Mutating a minibinder against a RelE/StbE family toxin

A helix-borne phenylalanine, with lysines nearby, was the most distinctive residue of this site. The target was a type II toxin-antitoxin mRNA interferase toxin of the RelE/StbE family, from Bacteroidota, and the binder was an 89-residue miniprotein. No binding measurements went into this account; every structure and outcome was predicted.

Target sequence: MGKYKLTFSSKFKKDFKKHQYNPKEVSALMDILGLLTDGGAQAIPDKFKAHKLLGNYKGLWECHVLPDLLLIWDQEDVPFKEIHLIRLGTHSQLFY

Starting binder: MKRKRTVLSEDPVESDGVILVLIIRKLKSGRYELIPSFKDGSDPDDEQGGVPVTKEPISLEEALSLAEEYKNKYNLPSRVELEEDEDEQ

Modelled complex:
Amino acid sequence: MGKYKLTFSSKFKKDFKKHQYNPKEVSALMDILGLLTDGGAQAIPDKFKAHKLLGNYKGLWECHVLPDLLLIWDQEDVPFKEIHLIRLGTHSQLFY
Amino acid sequence: MKRKRTVLSEDPVESDGVILVLIIRKLKSGRYELIPSFKDGSDPDDEQGGVPVTKEPISLEEALSLAEEYKNKYNLPSRVELEEDEDEQ
């Protein structure tokens, strides 16, 4: 029984294609997506360092799927529970 | 050698949504792997690939069971495909 509906941005779809052949990254990402589906950001264990971003990305969430693989998403709880996946990449890919 | 994919099951999907594609790949050994991927439902030519989540090759029955488990994880419409070499029939 899923709790959140996942949707994908165009950029996330392209980002995923760059990583889809890395077994460690795919396995870790799939685990995080399952947790997000079940309970959103609150379901993410502390070791993945989920937090809200500030500045130009105010309101979006980020976590460390792996130490150098970041996931950025937007989370809505009303009117429907939805997680919109925004970006997937290394720190340098997402922040220079 | 060419590889072919046969759709084993498919949920109804809206044309602009995301689909969880679960690829059951038959290996030369006769055993299988499960490869999850995501398809852009708005692009009918978007082909899917990826790497297995299975740590070691499994039986077809185990692959089908694991695919069913994944179908229930992500609150997405899903499609299960069998991938094999065309000359393995």

At the start, the binder's Phe38 lay against target Phe8, Phe16, Met30 and Leu33, while binder Asp40 and Asp46 formed salt bridges with target Lys13 and Lys17. Each mutant was built from, and compared with, the working design, meaning the best one up to that point. All mutations were in the binder.

1. With F38I and Q48Y, predicted affinity was higher. The smaller isoleucine on strand 3 kept target Phe8 and Phe16 but gave up Met30 and Leu33. On strand 4, tyrosine brushed target Lys17 and Gln20, where glutamine had made no stable contact. The binder shifted, adding a backbone hydrogen bond from its Val18 to target Leu6 and a salt bridge from its Asp16 to target Lys5. Neither mutation could be credited alone, and both entered the working design.

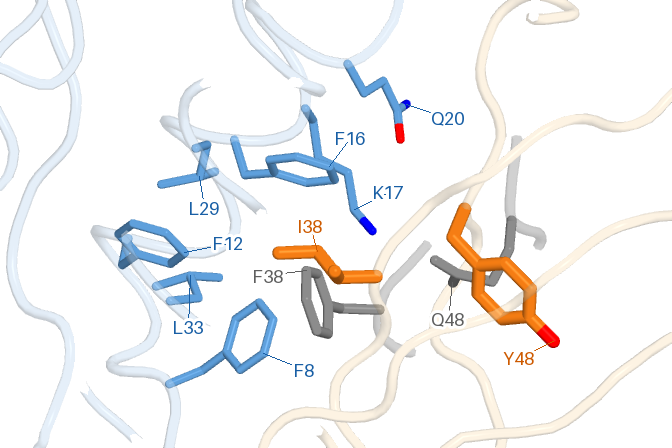
F38I and Q48Y near target Phe8, Phe16, Lys17 and Gln20, with old side chains gray, new ones orange and target residues blue. In every panel, a dashed line is a polar contact in that particular model; only those that persist from model to model count as bonds in the text.

2. D46S with V51I sent computed binding sharply down. Serine lost the aspartate's salt bridge to target Lys17, and the backbone hydrogen bond from binder Glu47 to that lysine went too. Isoleucine in the loop met the same target residues as valine, Tyr21 and Pro23. Losing both links to Lys17 may have been the problem in this setting.

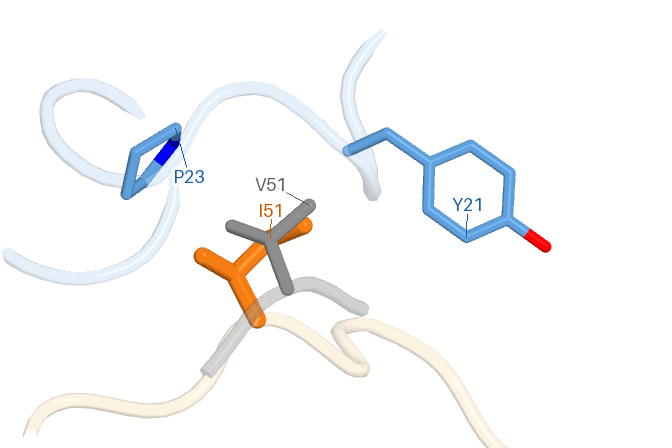
V51I beside target Tyr21 and Pro23.

3. E33R plus V51I came out behind in the prediction. Position 33, on strand 3, had no lasting contact with either charge. Ile51 kept target Tyr21 but lost Pro23. That small change explained little, though an added positive charge might have been unwelcome near a lysine-rich site.

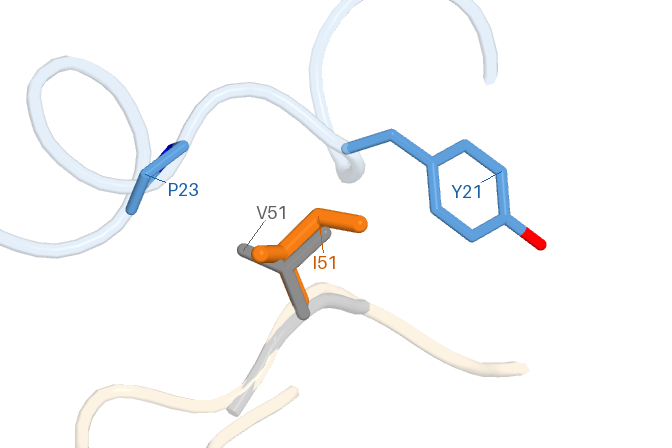
V51I with target Tyr21 and Pro23.

4. The D16Y and Y48W mutant was less likely to bind, by the model. Tryptophan settled against target Phe8, Lys13 and Phe16, more contact than tyrosine had made. In the loop, however, Tyr16 only grazed target Lys5, where aspartate had formed a salt bridge. The extra aromatic surface apparently did not make up for the lost charge pair, or was itself a poor fit.

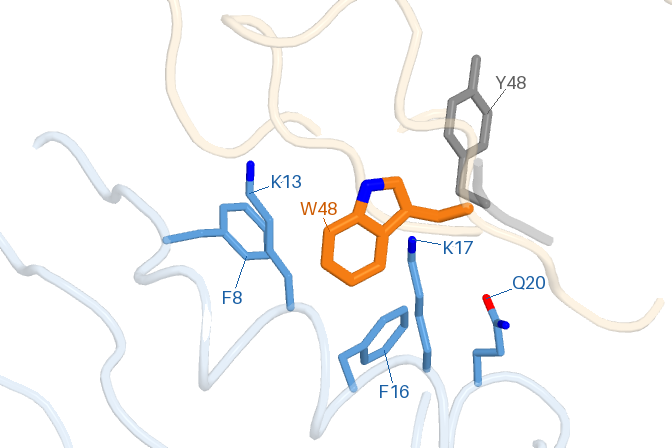
Y48W among target Phe8, Lys13, Phe16, Lys17 and Gln20.

5. For I38F with Y48E, predicted affinity was lower. Phenylalanine recovered target Met30 and Leu33, while glutamate found no stable partner despite the nearby lysines. The binder moved and lost the links to target Lys5 and Leu6 gained in mutant 1. Reaching more hydrophobic residues from position 38 was evidently not enough.

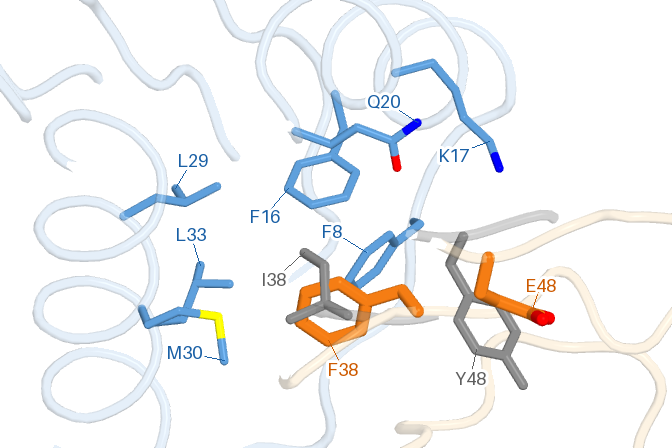
I38F and Y48E with target Phe8, Phe16, Lys17, Gln20, Met30 and Leu33.

6. I38E and N75D came out far behind in the prediction. The model could not place this binder reliably, so its contacts were unknown. Ile38 had rested on target Phe8 and Phe16, an unfavorable place to bury a carboxylate. Binder Asn75 had hydrogen-bonded to target Asp38, so an aspartate there risked repulsion. Either could have done the damage.

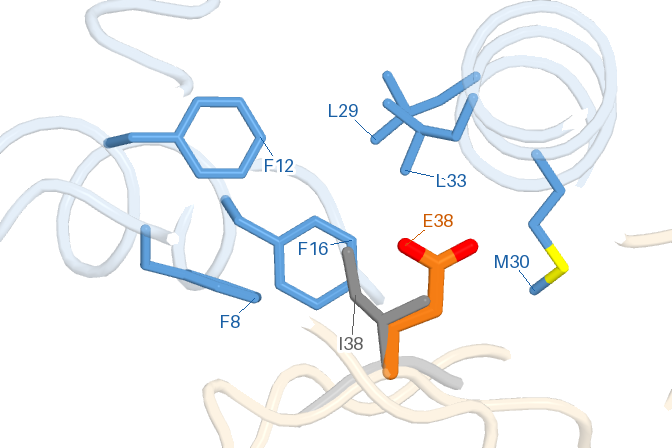
I38E laid onto the earlier design's pose, near target Phe8, Phe16, Met30 and Leu33.

7. Computed binding went down with V18I and Y48F. On strand 2, isoleucine kept all of valine's contacts and added target Leu85. Phe48, lacking the hydroxyl, lay against target Phe8, Lys13, Phe16 and Lys17. Binder Glu47 lost its backbone hydrogen bond to Lys17, but Asp46 gained a salt bridge to target Lys13, so the contacts gave no clear reason for the decline.

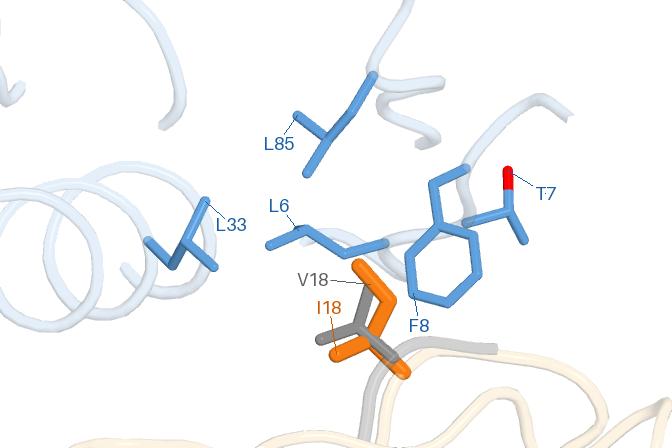
V18I beside target Leu6, Thr7, Phe8, Leu33 and Leu85.

8. G17Y together with G50Y lowered predicted affinity. Both put large rings in place of loop glycines. Tyr17 leaned on target Lys5, and Tyr50 only skimmed target Gln20 and Tyr21, as glycine had. Binder Asp46 and Glu47 both let go of target Lys17. Glycine allows backbone shapes that other residues resist, so the loops may have paid for their new side chains.

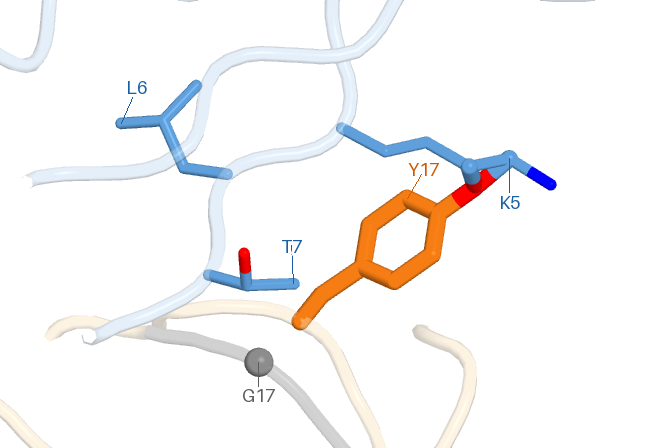
G17Y next to target Lys5, Leu6 and Thr7.

9. By the model, E47M with L76H was much less likely to bind. Met47 kept the backbone hydrogen bond to target Lys17. His76, in a loop, turned leucine's glancing contacts into packing with target Leu6 and Thr37, plus a hydrogen bond to Thr37. These contacts did not explain the drop. Removing an acid near lysines and putting a polar ring against a leucine were both possible costs.

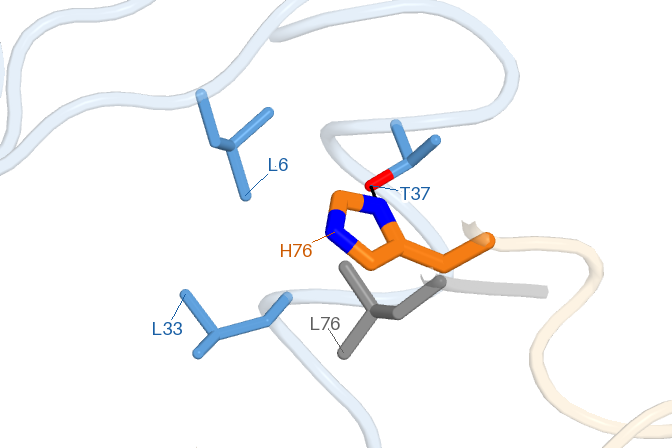
L76H with target Leu6, Leu33 and Thr37.

10. G49H and V51I came out ahead in the prediction. Histidine on strand 4 gave up glycine's backbone hydrogen bond to target Gln20 and lightly touched Pro23 and Val26. Ile51 left target Tyr21, lay against Pro23 and Lys24, and made a backbone hydrogen bond to Ser27. Binder Tyr48 now rested on target Phe16 and Gln20, and Ile38 traded target Phe8 for Met30. Since V51I had appeared in two losing mutants, histidine may have been what seated this segment along the target helix. Both mutations joined the working design.

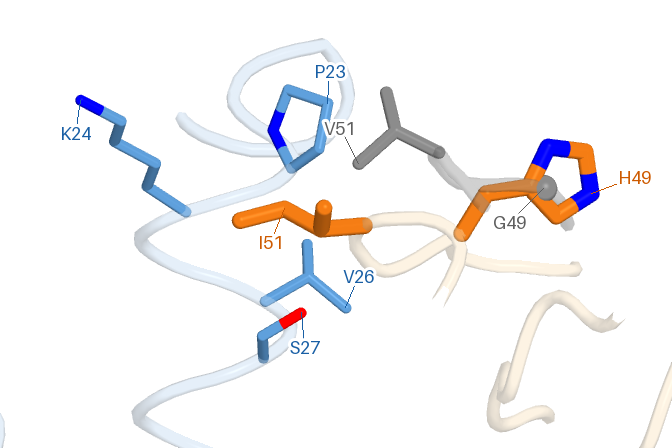
V51I and G49H near target Pro23, Lys24, Val26 and Ser27, with the old binder laid onto the new pose.

11. Computed binding went up with V18M and D46S. The longer, flexible methionine left target Leu6 and Thr7 and spanned Phe8, Lys13 and Phe16. Ser46 lost salt bridges to target Lys13 and Lys17, but the binder shifted and its Asp43 took over Lys17. Binder Asp45 and Asn72 gained backbone hydrogen bonds to target Gln20 and Lys3. The replacement salt bridge may explain why D46S was tolerated here, unlike in mutant 2. This became the working design.

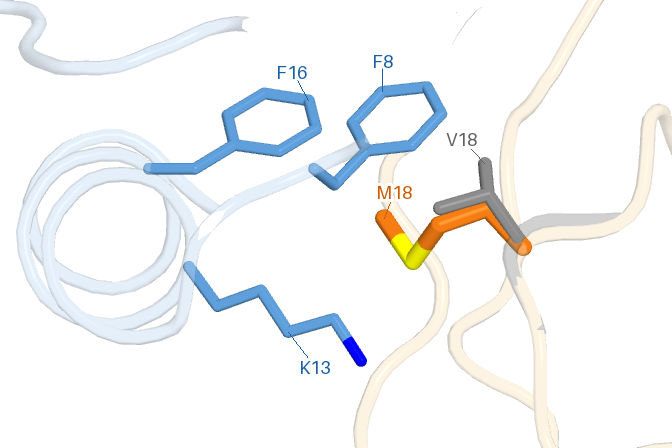
V18M against target Phe8, Lys13 and Phe16, with the old binder laid onto the new pose.

12. Predicted affinity was far lower for I38F with Y70F. Phenylalanine at 38 kept target Phe16 and Met30 and added Leu33, while binder Asp45 lost its hydrogen bond to target Gln20. Position 70, on the binder's helix, made no stable contact either way. The larger ring at 38 may have crowded the interface, though the missing hydroxyl at 70 could also have mattered within the binder.

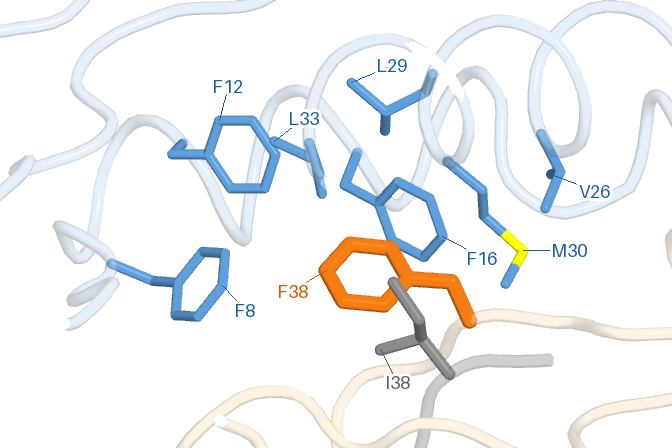
I38F among target Phe8, Phe16, Val26, Met30 and Leu33.

13. The reversions H49G and I51V left the mutant far behind in the prediction. Glycine regained its hydrogen bond to target Gln20, and valine returned to Tyr21 and Pro23, losing Lys24 and Ser27. As the binder shifted, its Met18 left target Lys13 and Phe16 for Leu6, and its Asp43 lost target Lys17. The His49 and Ile51 pair thus seemed to support contacts well beyond its own.

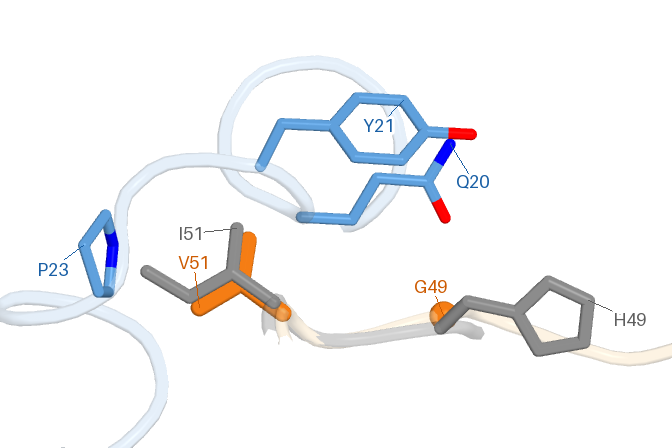
I51V and H49G near target Gln20, Tyr21 and Pro23, with the old binder laid onto the new pose.

14. Y48M with H49G made binding much less likely, by the model. Tyr48 had covered target Phe16, Lys17, Gln20 and Val26; methionine kept the first two but swapped the others for Phe8 and Lys13. Gly49 again bonded to Gln20. The binder moved, taking its Met18 off target Lys13 and Phe16 and its Pro36 off target Met30. Ile51 was still present, so it did not appear sufficient to hold the pose.

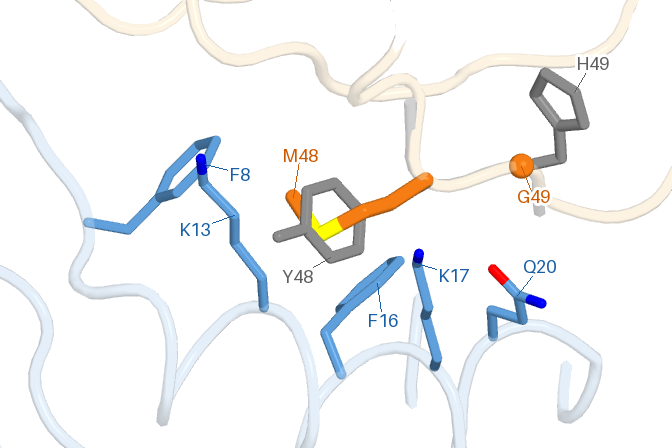
Y48M and H49G with target Phe8, Lys13, Phe16, Lys17 and Gln20, the old binder laid onto the new pose.

15. M18A and L20I, both on strand 2, brought computed binding down. Alanine kept target Phe8 but no longer reached Lys13 or Phe16. Ile20 sat more firmly on target Met30 than leucine had. Backbone hydrogen bonds to target Gln20 and Lys3 were lost, although other polar contacts appeared. The result was consistent with methionine's length being useful.

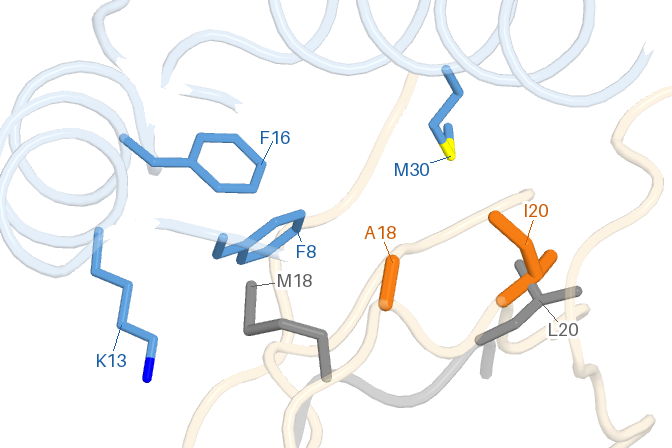
M18A and L20I with target Phe8, Lys13, Phe16 and Met30.

16. With Y48I and G50I, predicted affinity fell steeply. Isoleucine at 48 retained only a light touch on target Gln20, and Ile50 lost glycine's faint contacts with target Pro23, Val26 and Ser27. The binder's hydrogen bonds to Gln20 and Ser27 also went. A short, branched side chain probably could not cover the tyrosine's patch, and branching at 50 may have strained the loop.

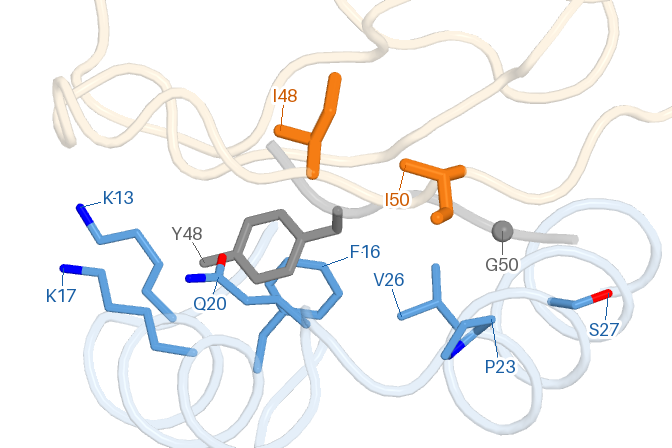
Y48I and G50I near target Phe16, Lys17, Gln20, Pro23, Val26 and Ser27.

17. Y48D plus G50V came out well behind in the prediction, by a large margin. Neither new residue held a contact. The binder shifted, losing the same hydrogen bonds to target Gln20 and Ser27, along with its Pro36 contact to target Met30. Like glutamate earlier, aspartate at 48 found no lysine partner, and it offered little nonpolar surface for target Phe16 and Val26.

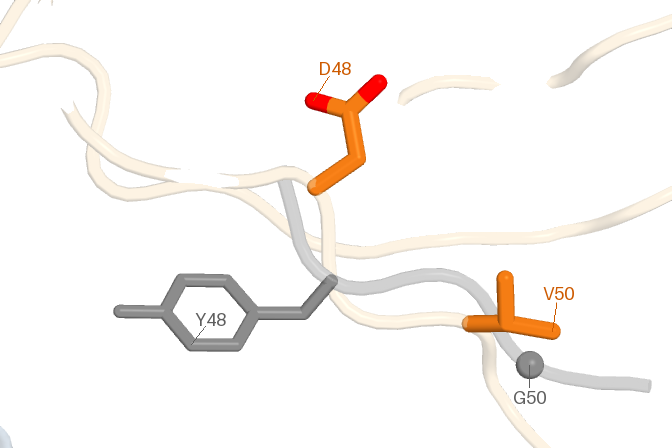
Y48D and G50V, with the old binder laid onto the new pose and no target residue close enough to draw.

18. Computed binding dropped heavily for Y48L with K73Q. Leucine met target Phe8, Phe12, Lys13 and Phe16, abandoning Lys17, Gln20 and Val26. Position 73, on the helix, exchanged light contacts with target Lys3, Gly34 and Thr37 for light ones with Ser27 and Asp31. In the shifted pose, binder Met18 and Ile38 both lost target Phe16. Leucine seemed to take over their space instead of adding to their coverage.

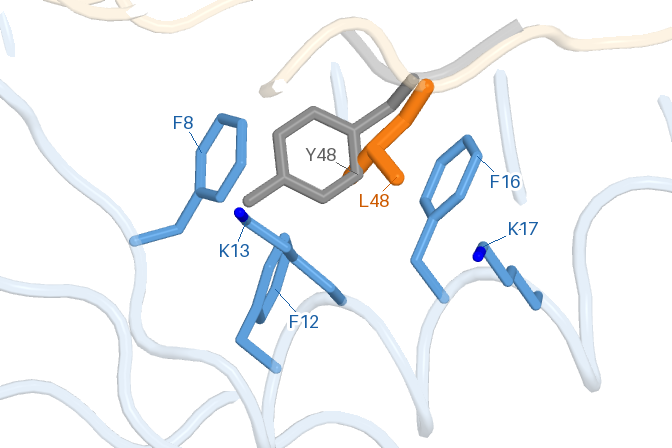
Y48L among target Phe8, Phe12, Lys13, Phe16 and Lys17.

The best design overall was mutant 11, carrying V18M, F38I, D46S, Q48Y, G49H and V51I. It came out far ahead of the start in the prediction, with a confidently modelled interface.

Final binder: MKRKRTVLSEDPVESDGMILVLIIRKLKSGRYELIPSIKDGSDPDSEYHGIPVTKEPISLEEALSLAEEYKNKYNLPSRVELEEDEDEQ

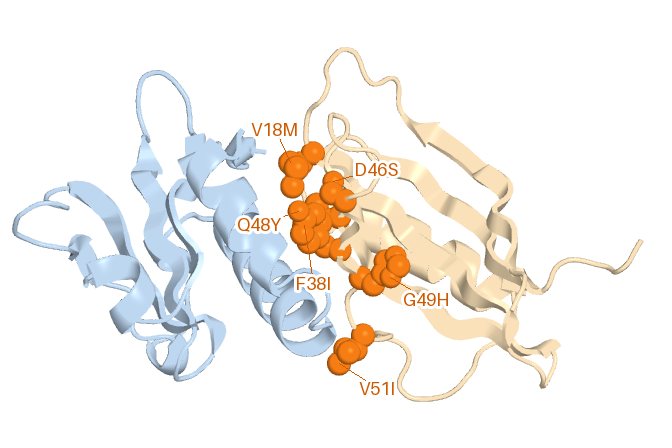
The final complex, with the target pale blue, the binder pale orange and side chains that differ from the start as orange spheres.

The predictions favored a binder that covered target Phe16 with three complementary side chains: a long, flexible methionine at 18 that also reached Phe8, a compact isoleucine at 38 that also met Met30, and a tyrosine at 48 extending to Lys17, Gln20 and Val26. They favored His49 together with Ile51 along the target's Pro23 to Ser27 stretch, and acids, here binder Asp40 and Asp43, paired with target Lys13 and Lys17. Binder Pro36, Tyr74 and Leu76 supplied further nonpolar contact around target Met30, Leu33 and Phe8.

The predictions disfavored mutants with an acid at 38 or 48, a return to phenylalanine at 38, any tested replacement of Tyr48, a side chain in place of Gly50, or an unreplaced salt bridge to target Lys17. Because mutations always came in pairs, these preferences were inferred from combinations. Extra contacts alone did not reliably raise predicted affinity.